The starting design is a 65-residue minibinder that lays its first strand alongside a strand of its target, methyltransferase-like protein 5 from Paramecium (possibly a single domain of it). Every structure and binding outcome here comes from prediction, not measurement.

Target sequence: MIKKKQLESFLQQVPDFDGKPNWNLEQHMTPPSFASEIIQLILNEESLENLVCADFGCGTGMLTAGLLCCNVAHVFAYEFDENVAQDTLQTLQEMHDGAFDLIITNIKHHKFPSQKVDLILMNPPFGTKEANIDTVFLLQAFQHANGNVYSIHKSSTRQYLEKLAIENKRTFKVLKEFEFPLPKKFSKYHKKDLAFTQVDFIKFGYVKQQEEKQDIQLN

Starting design: MRRRRLPRLYYIDNEDGRIVRVIIYLGDGFQIVIEVEDGKIIIEFVYVKGGERFVFARITLPLPR

This is the structural model for those sequences.
């Protein structure tokens, strides 16, 4: 089992977004210290060994790289931005010869196959630019995971997301609250202005009673 | 002793909730392009250099009903 400091040091190799991040896609890098802690929190909940995992909206690949360090069977990493995905492919191939594939697609519109993954980990867009996009990512993840879904969301949405979990027969556990610095990209008066956003790292667990109602989405 | 795993990058284009194009990137400009159009599955083997496409093989199959 990899130690947090070793993982954090290894993850320093993941570069930030090349050039100008696309603000309409809410592109910002997950910090290595944040990603390493997220992986440790998951490892306290379950073993990742031999799991087939997915990373929805993988960005620079920080969370995918973290998963690949944990003896997973495979990671399917999904990213909308083709240029980001090509850079991330290069980064991951240089860092790790593990089992992963990168898929350029729009999660909102993607039709997943009937076979599901064991675990989904994601840091989706917060919904600042496209309303409810975080909910779209979650609903897609709930349909595609046979196991737990772990996701990062603004703490201001906690009550709504707890209701959403109940409606989709998922448990809801905030594993940790973080303060996440985001740059103020539109402020021309304060060059070092950071907006701190309180985020939740949430486990959406499986509820055993759901397996009897799956009938038609398989085709 | 581990084998190299290729390919590692895919593009999946969706229209109206349906997959209409898949690109499998083989590296060095080589691609497999799979499209669904007019009731057919079209599979192209493609080389891309400098923005130019060269299709060096094509398979057309009927789409199952």
């Amino acid at each position: 089992m990899i130690k947090k400091k070793q993982l954090e040091s290894f993850l320093q190799q993941v570069p930030d977004f090349d050039g100008k991040p696309n603000w309409n896609l809410e592109q910002h890098m997950t910090p290595p210290s944040f990603a390493s802690e997220i992986i440790q929190l998951i490892l306290n909940e379950e073993s990742l060994e031999n799991l087939v995992c997915a990373d929805f909206g993988c960005g620079t690949g920080m969370l995918t790289a973290g998963l690949l360090c944990c003896n997973v069977a495979h990671v399917f990493a999904y990213e909308f931005d083709e240029n980001v995905a090509q850079d991330t492919l290069q980064t991951l191939q240089e860092m790790h010869d593990g089992a992963f594939d990168l898929i350029i697609t729009n999660i909102k519109h993607h039709k997943f196959p009937s076979q599901k993954v064991d675990l989904i980990l994601m840091n989706p867009p917060f919904g600042t630019k496209e309303a409810n996009i975080d909910t779209v990512f979650l609903l897609q993840a709930f349909q595609h995971a046979n196991g737990n879904v772990y996701s990062i969301h603004k703490s201001s949405t906690r009550q709504y997301l707890e209701k959403l979990a109940i409606e989709n027969k998922r448990t809801f556990k905030v594993l940790k609250e973080f303060e996440f610095p985001l740059p103020k990209k539109f402020s021309k008066y304060h060059k070092k202005d950071l907006a701190f956003t309180q985020v939740d790292f949430i486990k959406f667990g499986y509820v055993k009673q759901q397996e009897e109602k799956q009938d038609i989405q398989l085709n | 002793m581990r084998r190299r795993r290729l390919p590692r990058l895919y593009y999946i284009d969706n229209e109206d909730g349906r997959i209409v194009r898949v690109i499998i990137y083989l590296g060095d400009g080589f691609q497999i392009v799979i499209e669904v159009e007019d009731g057919k599955i079209i599979i192209e083997f493609v080389y891309v250099k400098g923005g130019e496409r060269f299709v060096f093989a094509r398979i057309t199959l009927p789409l199952p009903r």

Binder residues R8, Y10 and I12 pair with target L102 and I104 through backbone hydrogen bonds. On one face of the paired strands, binder L9 and Y11 rest against target I104, with L9 also reaching L89 and L102. On the other, binder Y10 and I12 cover target I103. Binder N14, in the following loop, hydrogen-bonds to target T105, and binder Y25, in the second strand, to target E82. All replacements are made in the binder.

## Round 1: R2F

Against the starting design, R2F is predicted to leave binding about the same. Position 2 lies in the N-terminal loop, where neither arginine nor phenylalanine keeps steady contact with the target. Some contacts shift around binder P7 and R8, to no net benefit, and R2 stays.

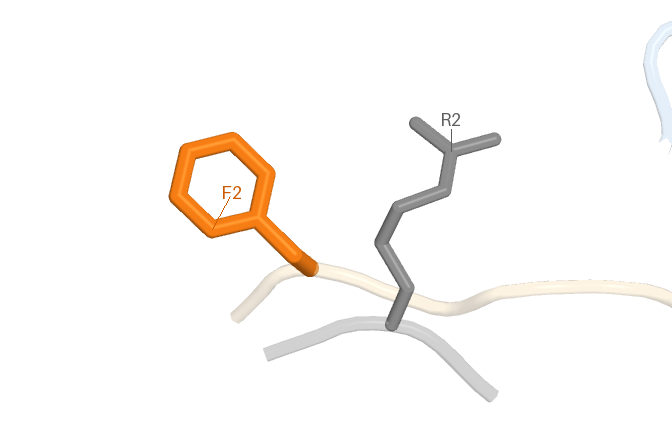
R2F, with the old binder laid onto the new pose, the old side chain gray and the new orange; target residues, blue in close-ups, are too distant to appear. In every panel, a dashed line is a polar contact in that particular model; a bond that most other predictions lack is treated as absent in the text.

## Round 2: L9W, Y10I, N14H

The binder bearing L9W, Y10I and N14H is predicted to perform far worse than the best design so far. It has no reliable pose on the target. Tryptophan may be too bulky for the space among target L89, L102 and I104, but Y10's packing and N14's hydrogen bond are also at stake, so no single replacement can be blamed.

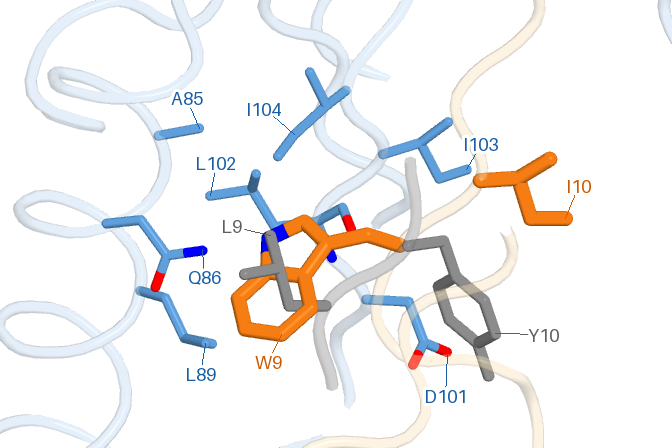
L9W and Y10I, with target L89 and D101 through I104.

## Round 3: R5F, P7F, R8Q

Swapped into the best design so far, R5F, P7F and R8Q severely impair predicted binding. Binder R5 and P7 only graze the target, whereas R8 lies against target Q93 and F100 and hydrogen-bonds to the backbone of G98 and F100. The variant cannot be placed with confidence. Losing arginine's reach or proline's rigidity could each contribute.

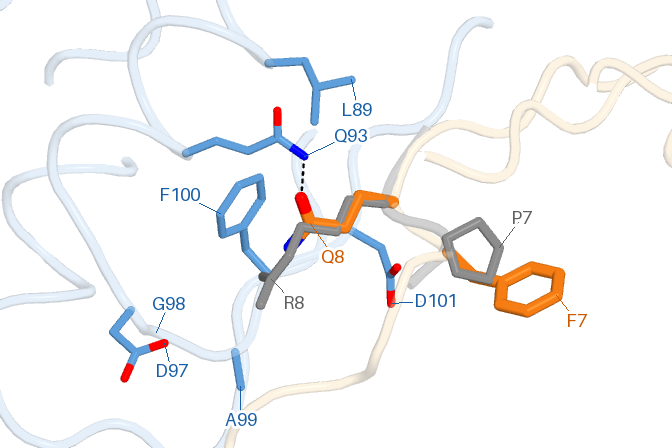
R8Q and P7F, near target L89, Q93, G98 and F100.

## Round 4: Y11V, I12Y, I23T

The binder is modified through Y11V, I12Y and I23T, and its computed affinity rises sharply. In the first strand, the smaller V11 still touches target I104. Y12 keeps the backbone pairing with target I104 and the packing against I103 and H110, and now lies against T105 in place of a backbone hydrogen bond to it. Position 23, in the second strand, has no steady target contact before or after.

The pose also shifts. Binder P7 settles against target L89, Q93 and F100, while R8 gives up its bond to target G98 and its packing with F100, and N14 its bond to target T105. Valine favors strands and tyrosine offers a broad packing surface, so both plausibly help, though their effects cannot be separated. All three replacements are carried forward.

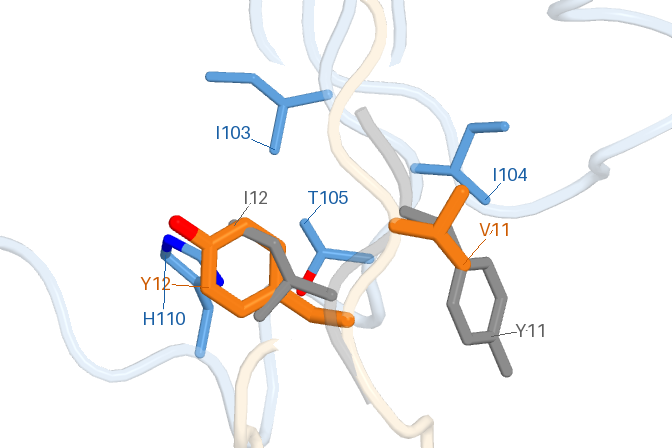
I12Y and Y11V, with target I103, I104, T105 and H110.

## Round 5: R8A, Y12F, N14K

If R8A, Y12F and N14K are built into this new best design, the target is expected to find it a far looser partner. Beforehand, R8 pairs with target L102, Y12 covers target I103, T105 and H110, and N14 touches target F80. The variant sheds a long charged side chain and a hydroxyl and adds a charge in the loop. Without a dependable pose, the contacts cannot tell us which matters.

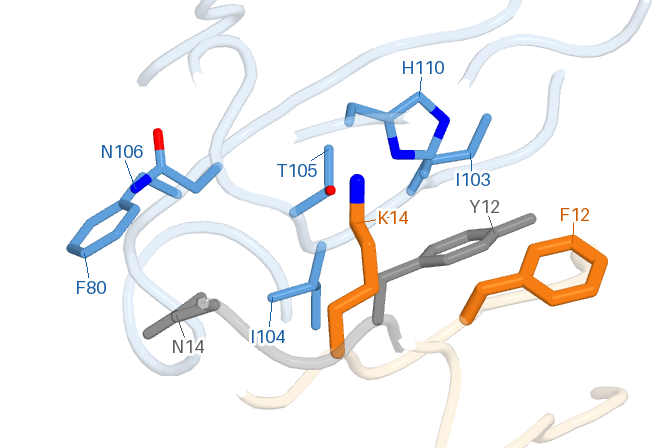
Y12F and N14K laid onto the earlier design's pose, near target F80, I103, T105 and H110.

## Round 6: L9I

Once L9I is introduced, the design becomes a much weaker binder in the prediction. L9 nestles against target L102 and I104, and with isoleucine no clear pose emerges. The two residues are equal in size and both hydrophobic, but isoleucine branches closer to the backbone. This suggests that the site is sensitive to shape.

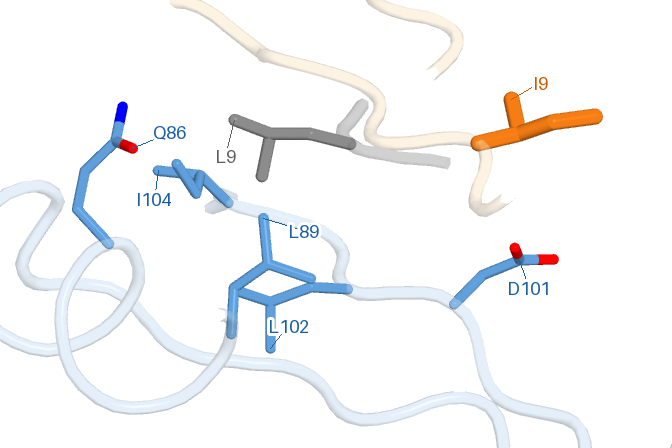
L9I laid onto the earlier design's pose, beside target L89, L102 and I104.

## Round 7: R8A

Against the best design so far, R8A alone is predicted to make a poorer binder. Alanine preserves both the backbone hydrogen bond to target D101 and the pairing with target L102, so the contacts do not explain the decline. One possibility is that arginine's positive charge attracts the acidic D101 from a distance.

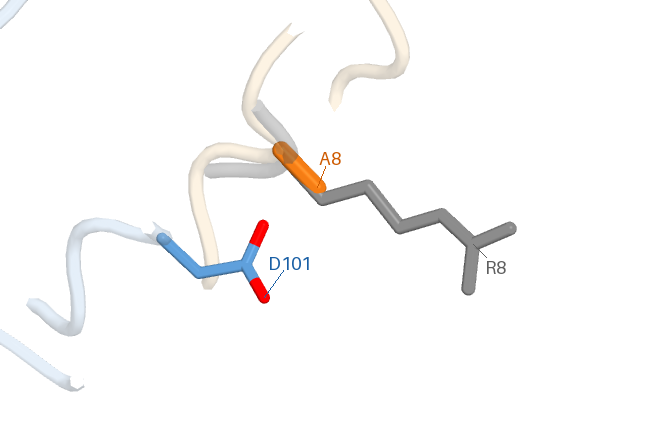
R8A, with target D101.

## Round 8: R5E, P7G, Y12P

The binder bearing R5E, P7G and Y12P falls far short of the best design so far in predicted binding. Its placement is uncertain, and each replacement has a plausible cost. Glutamate turns R5's salt bridge with target D101 into a meeting of like charges. Glycine removes the ring that rests on target L89, Q93 and F100. Proline at position 12 lacks the backbone NH used in strand pairing, just where the binder pairs with target I104.

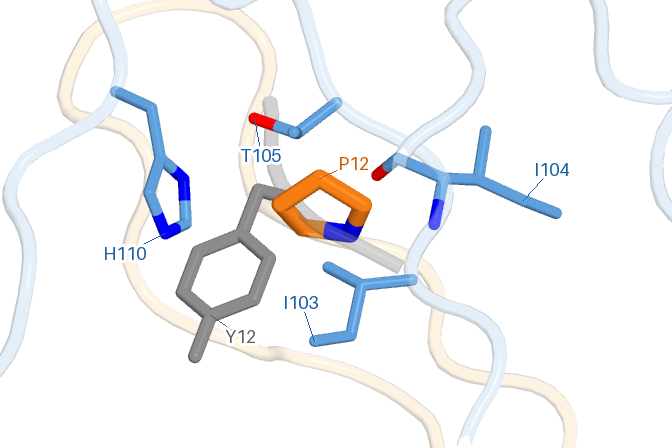
Y12P, with target I103, I104, T105 and H110.

## Round 9: L9M

Swapped into the best design so far, L9M greatly weakens modelled binding. Leucine's fit against target L102 and I104 gives way to an unresolved pose. Methionine is also hydrophobic, but its longer, more flexible chain may fill this space less snugly.

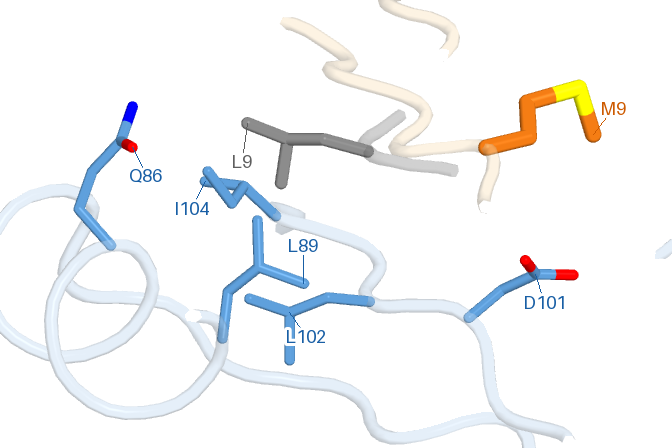
L9M laid onto the earlier design's pose, near target Q86, L89, L102 and I104.

## Round 10: M1K, R8E, N14T

The binder is modified through M1K, R8E and N14T, and its predicted affinity falls steeply. M1 has no lasting target contact to lose, while N14 leans on target F80. No trustworthy pose results. Glutamate at position 8 could be repelled by target D101, although this round does not isolate that effect.

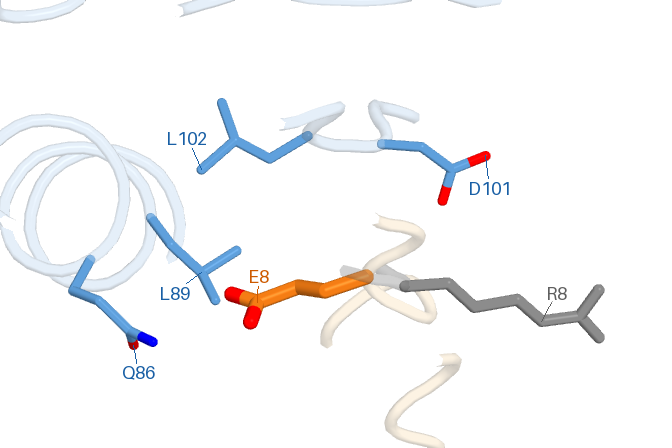
R8E laid onto the earlier design's pose, with target Q86, L89, D101 and L102.

## Round 11: R8L, L9E, N14Q

If R8L, L9E and N14Q are engineered in, the binder is expected to be a much looser partner. It no longer docks convincingly. A likely cost is the charged glutamate where L9 meets the nonpolar target L102 and I104, since burying an unpaired charge is unfavorable. Removing R8's charge and lengthening N14 may also count.

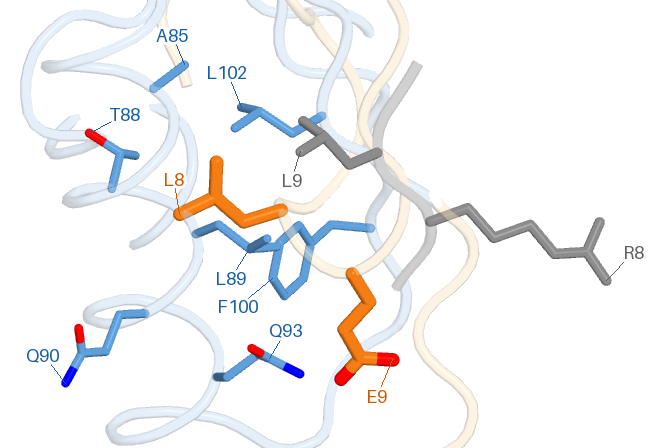
L9E and R8L laid onto the earlier design's pose, near target L89, Q93, F100 and L102.

## Round 12: R3D, R5K, R8H

Once R3D, R5K and R8H are introduced, computed binding becomes far weaker. The three arginines all lie near acidic target residues: R3 brushes D97, R5 forms a salt bridge with D101, and R8's backbone bonds to D101. The variant has no reliable pose, but its reduced positive charge may suit this patch poorly.

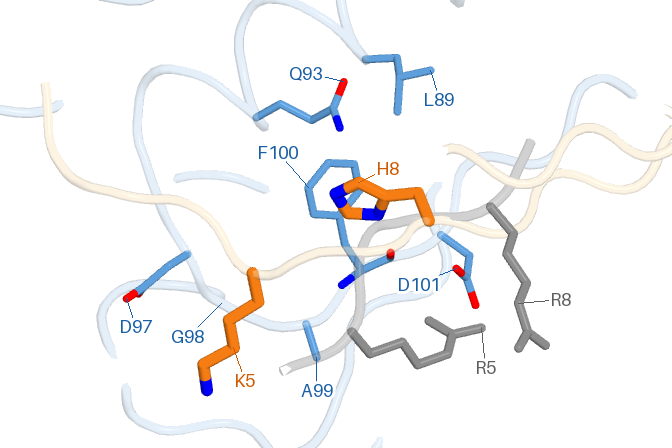
R8H and R5K laid onto the earlier design's pose, near target Q93, D97, F100 and D101.

## Round 13: L6Q, R8L, L9M

Against the best design so far, L6Q, R8L and L9M are predicted to leave a poorer binder. In the loop, Q6 hydrogen-bonds to target Q93, which leucine hardly reaches. L8 retains the backbone bonds to target D101 and L102. M9 keeps target I104 but trades L102 for Q86, and binder D16 loses a backbone hydrogen bond to target K111.

The lost L102 contact supports the idea that leucine fits position 9 better. It is unclear why this combination suffers less than L9M alone.

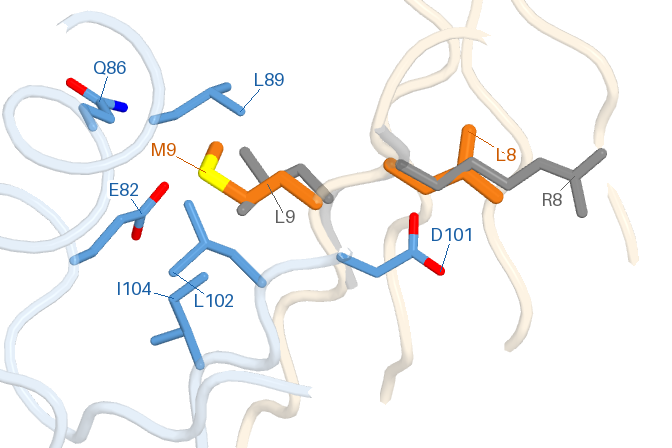
L9M and R8L, with target Q86, D101, L102 and I104.

## Round 14: R21Y

The binder bearing R21Y is predicted to underperform the best design so far. From the second strand, R21 forms a salt bridge with target E82. Tyrosine still hydrogen-bonds to E82 but offers no opposite charge, which probably accounts for some of the loss. The bond from binder D16 to target K111 also disappears.

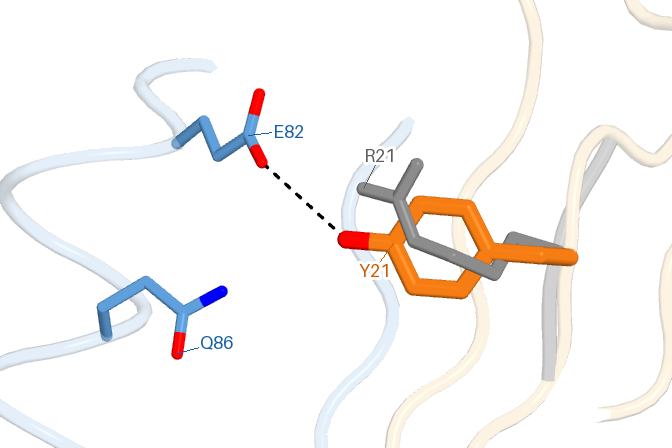
R21Y, with target E82 and Q86.

## Round 15: R5H

Swapped into the best design so far, R5H makes little difference to predicted binding. The salt bridge with target D101 becomes a hydrogen bond, and histidine also touches target H74 and A99 and bonds to the backbone of F100. Binder R4 gains a salt bridge with target D97 and a bond to the backbone of Q93, while binder D16 loses its bond to target K111. Gains and losses appear to cancel, and R5 is retained.

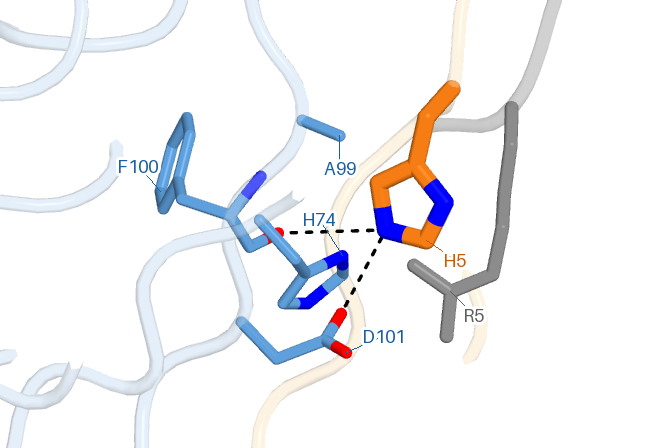
R5H, with target H74, A99, F100 and D101.

## Round 16: R21M

The binder is modified through R21M, and its modelled affinity drops sharply. No convincing pose remains. Methionine is long, like arginine, but cannot replace the salt bridge with target E82. The order at this position is instructive: a charged partner for E82 does best, a neutral hydrogen-bond donor worse, and a nonpolar chain worst.

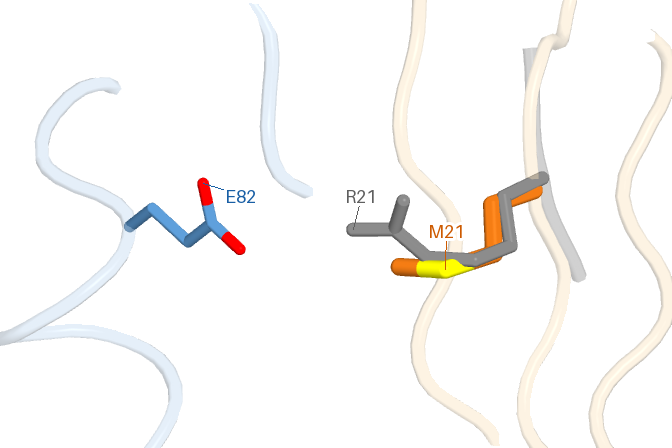
R21M, with target E82.

## Round 17: R3H, P7L, L9R

If R3H, P7L and L9R are built in, the target is expected to hold the binder far more loosely. R3 only skims target D97, but P7 and L9 both sit on largely nonpolar surface. Arginine seems ill suited to target L102 and I104, and leucine may not reproduce proline's fit against target L89, Q93 and F100. With the pose uncertain, both explanations are tentative.

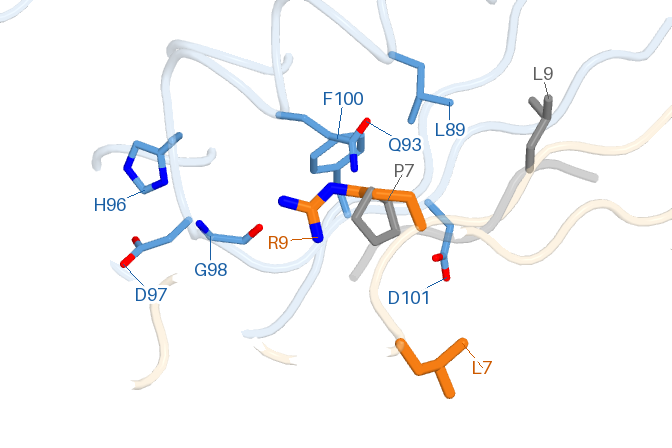
L9R and P7L laid onto the earlier design's pose, near target L89, Q93 and F100.

## Round 18: N14K

Once N14K is introduced alone, the design is predicted to become a tighter binder. Asparagine simply rests against target F80. Lysine keeps that contact, hydrogen-bonds to F80's backbone, lies along target N106 and bonds to it through its own backbone. Binder R4 also gains contact with target D97. Lysine's long chain and polar tip seem to let it both pack and bond here, and N14K is kept.

The same replacement is part of the large loss in round 5, which shows how a combination can hide a useful change. That loss presumably reflects R8A, Y12F or an interplay among the three.

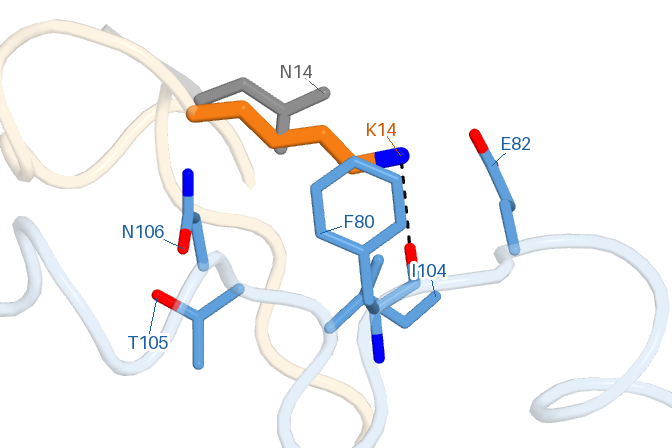
N14K, with target F80, E82, I104, T105 and N106.

The best design overall carries Y11V, I12Y, N14K and I23T. It has a confidently modelled interface and is predicted to bind far better than the starting design.

Final design: MRRRRLPRLYVYDKEDGRIVRVTIYLGDGFQIVIEVEDGKIIIEFVYVKGGERFVFARITLPLPR

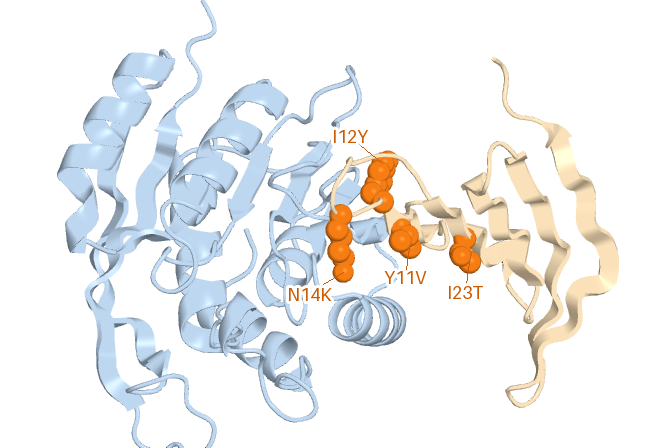
The final complex, with the target pale blue, the binder pale orange and the side chains that differ from the start as orange spheres.

For this target, the predictions favor a binder strand that pairs with target L102 and I104 through the backbone of positions 8, 10 and 12. Along it, they prefer leucine at 9 even over isoleucine or methionine, and arginine at 8 over alanine. Tyrosines at 10 and 12 cover target I103, valine at 11 meets target I104, and proline at 7 rests on target L89, Q93 and F100, though none of these four is tested alone.

Around the strand, the predictions favor lysine at 14 for target F80 and N106, and arginine at 21 for target E82. Either arginine or histidine at 5 serves for target D101. They argue against reshaping L9 or neutralizing R8 or R21. On the less direct evidence of combined replacements, they also disfavor charge or great bulk at 9, proline within the pairing strand, and acidic residues facing target D97 and D101.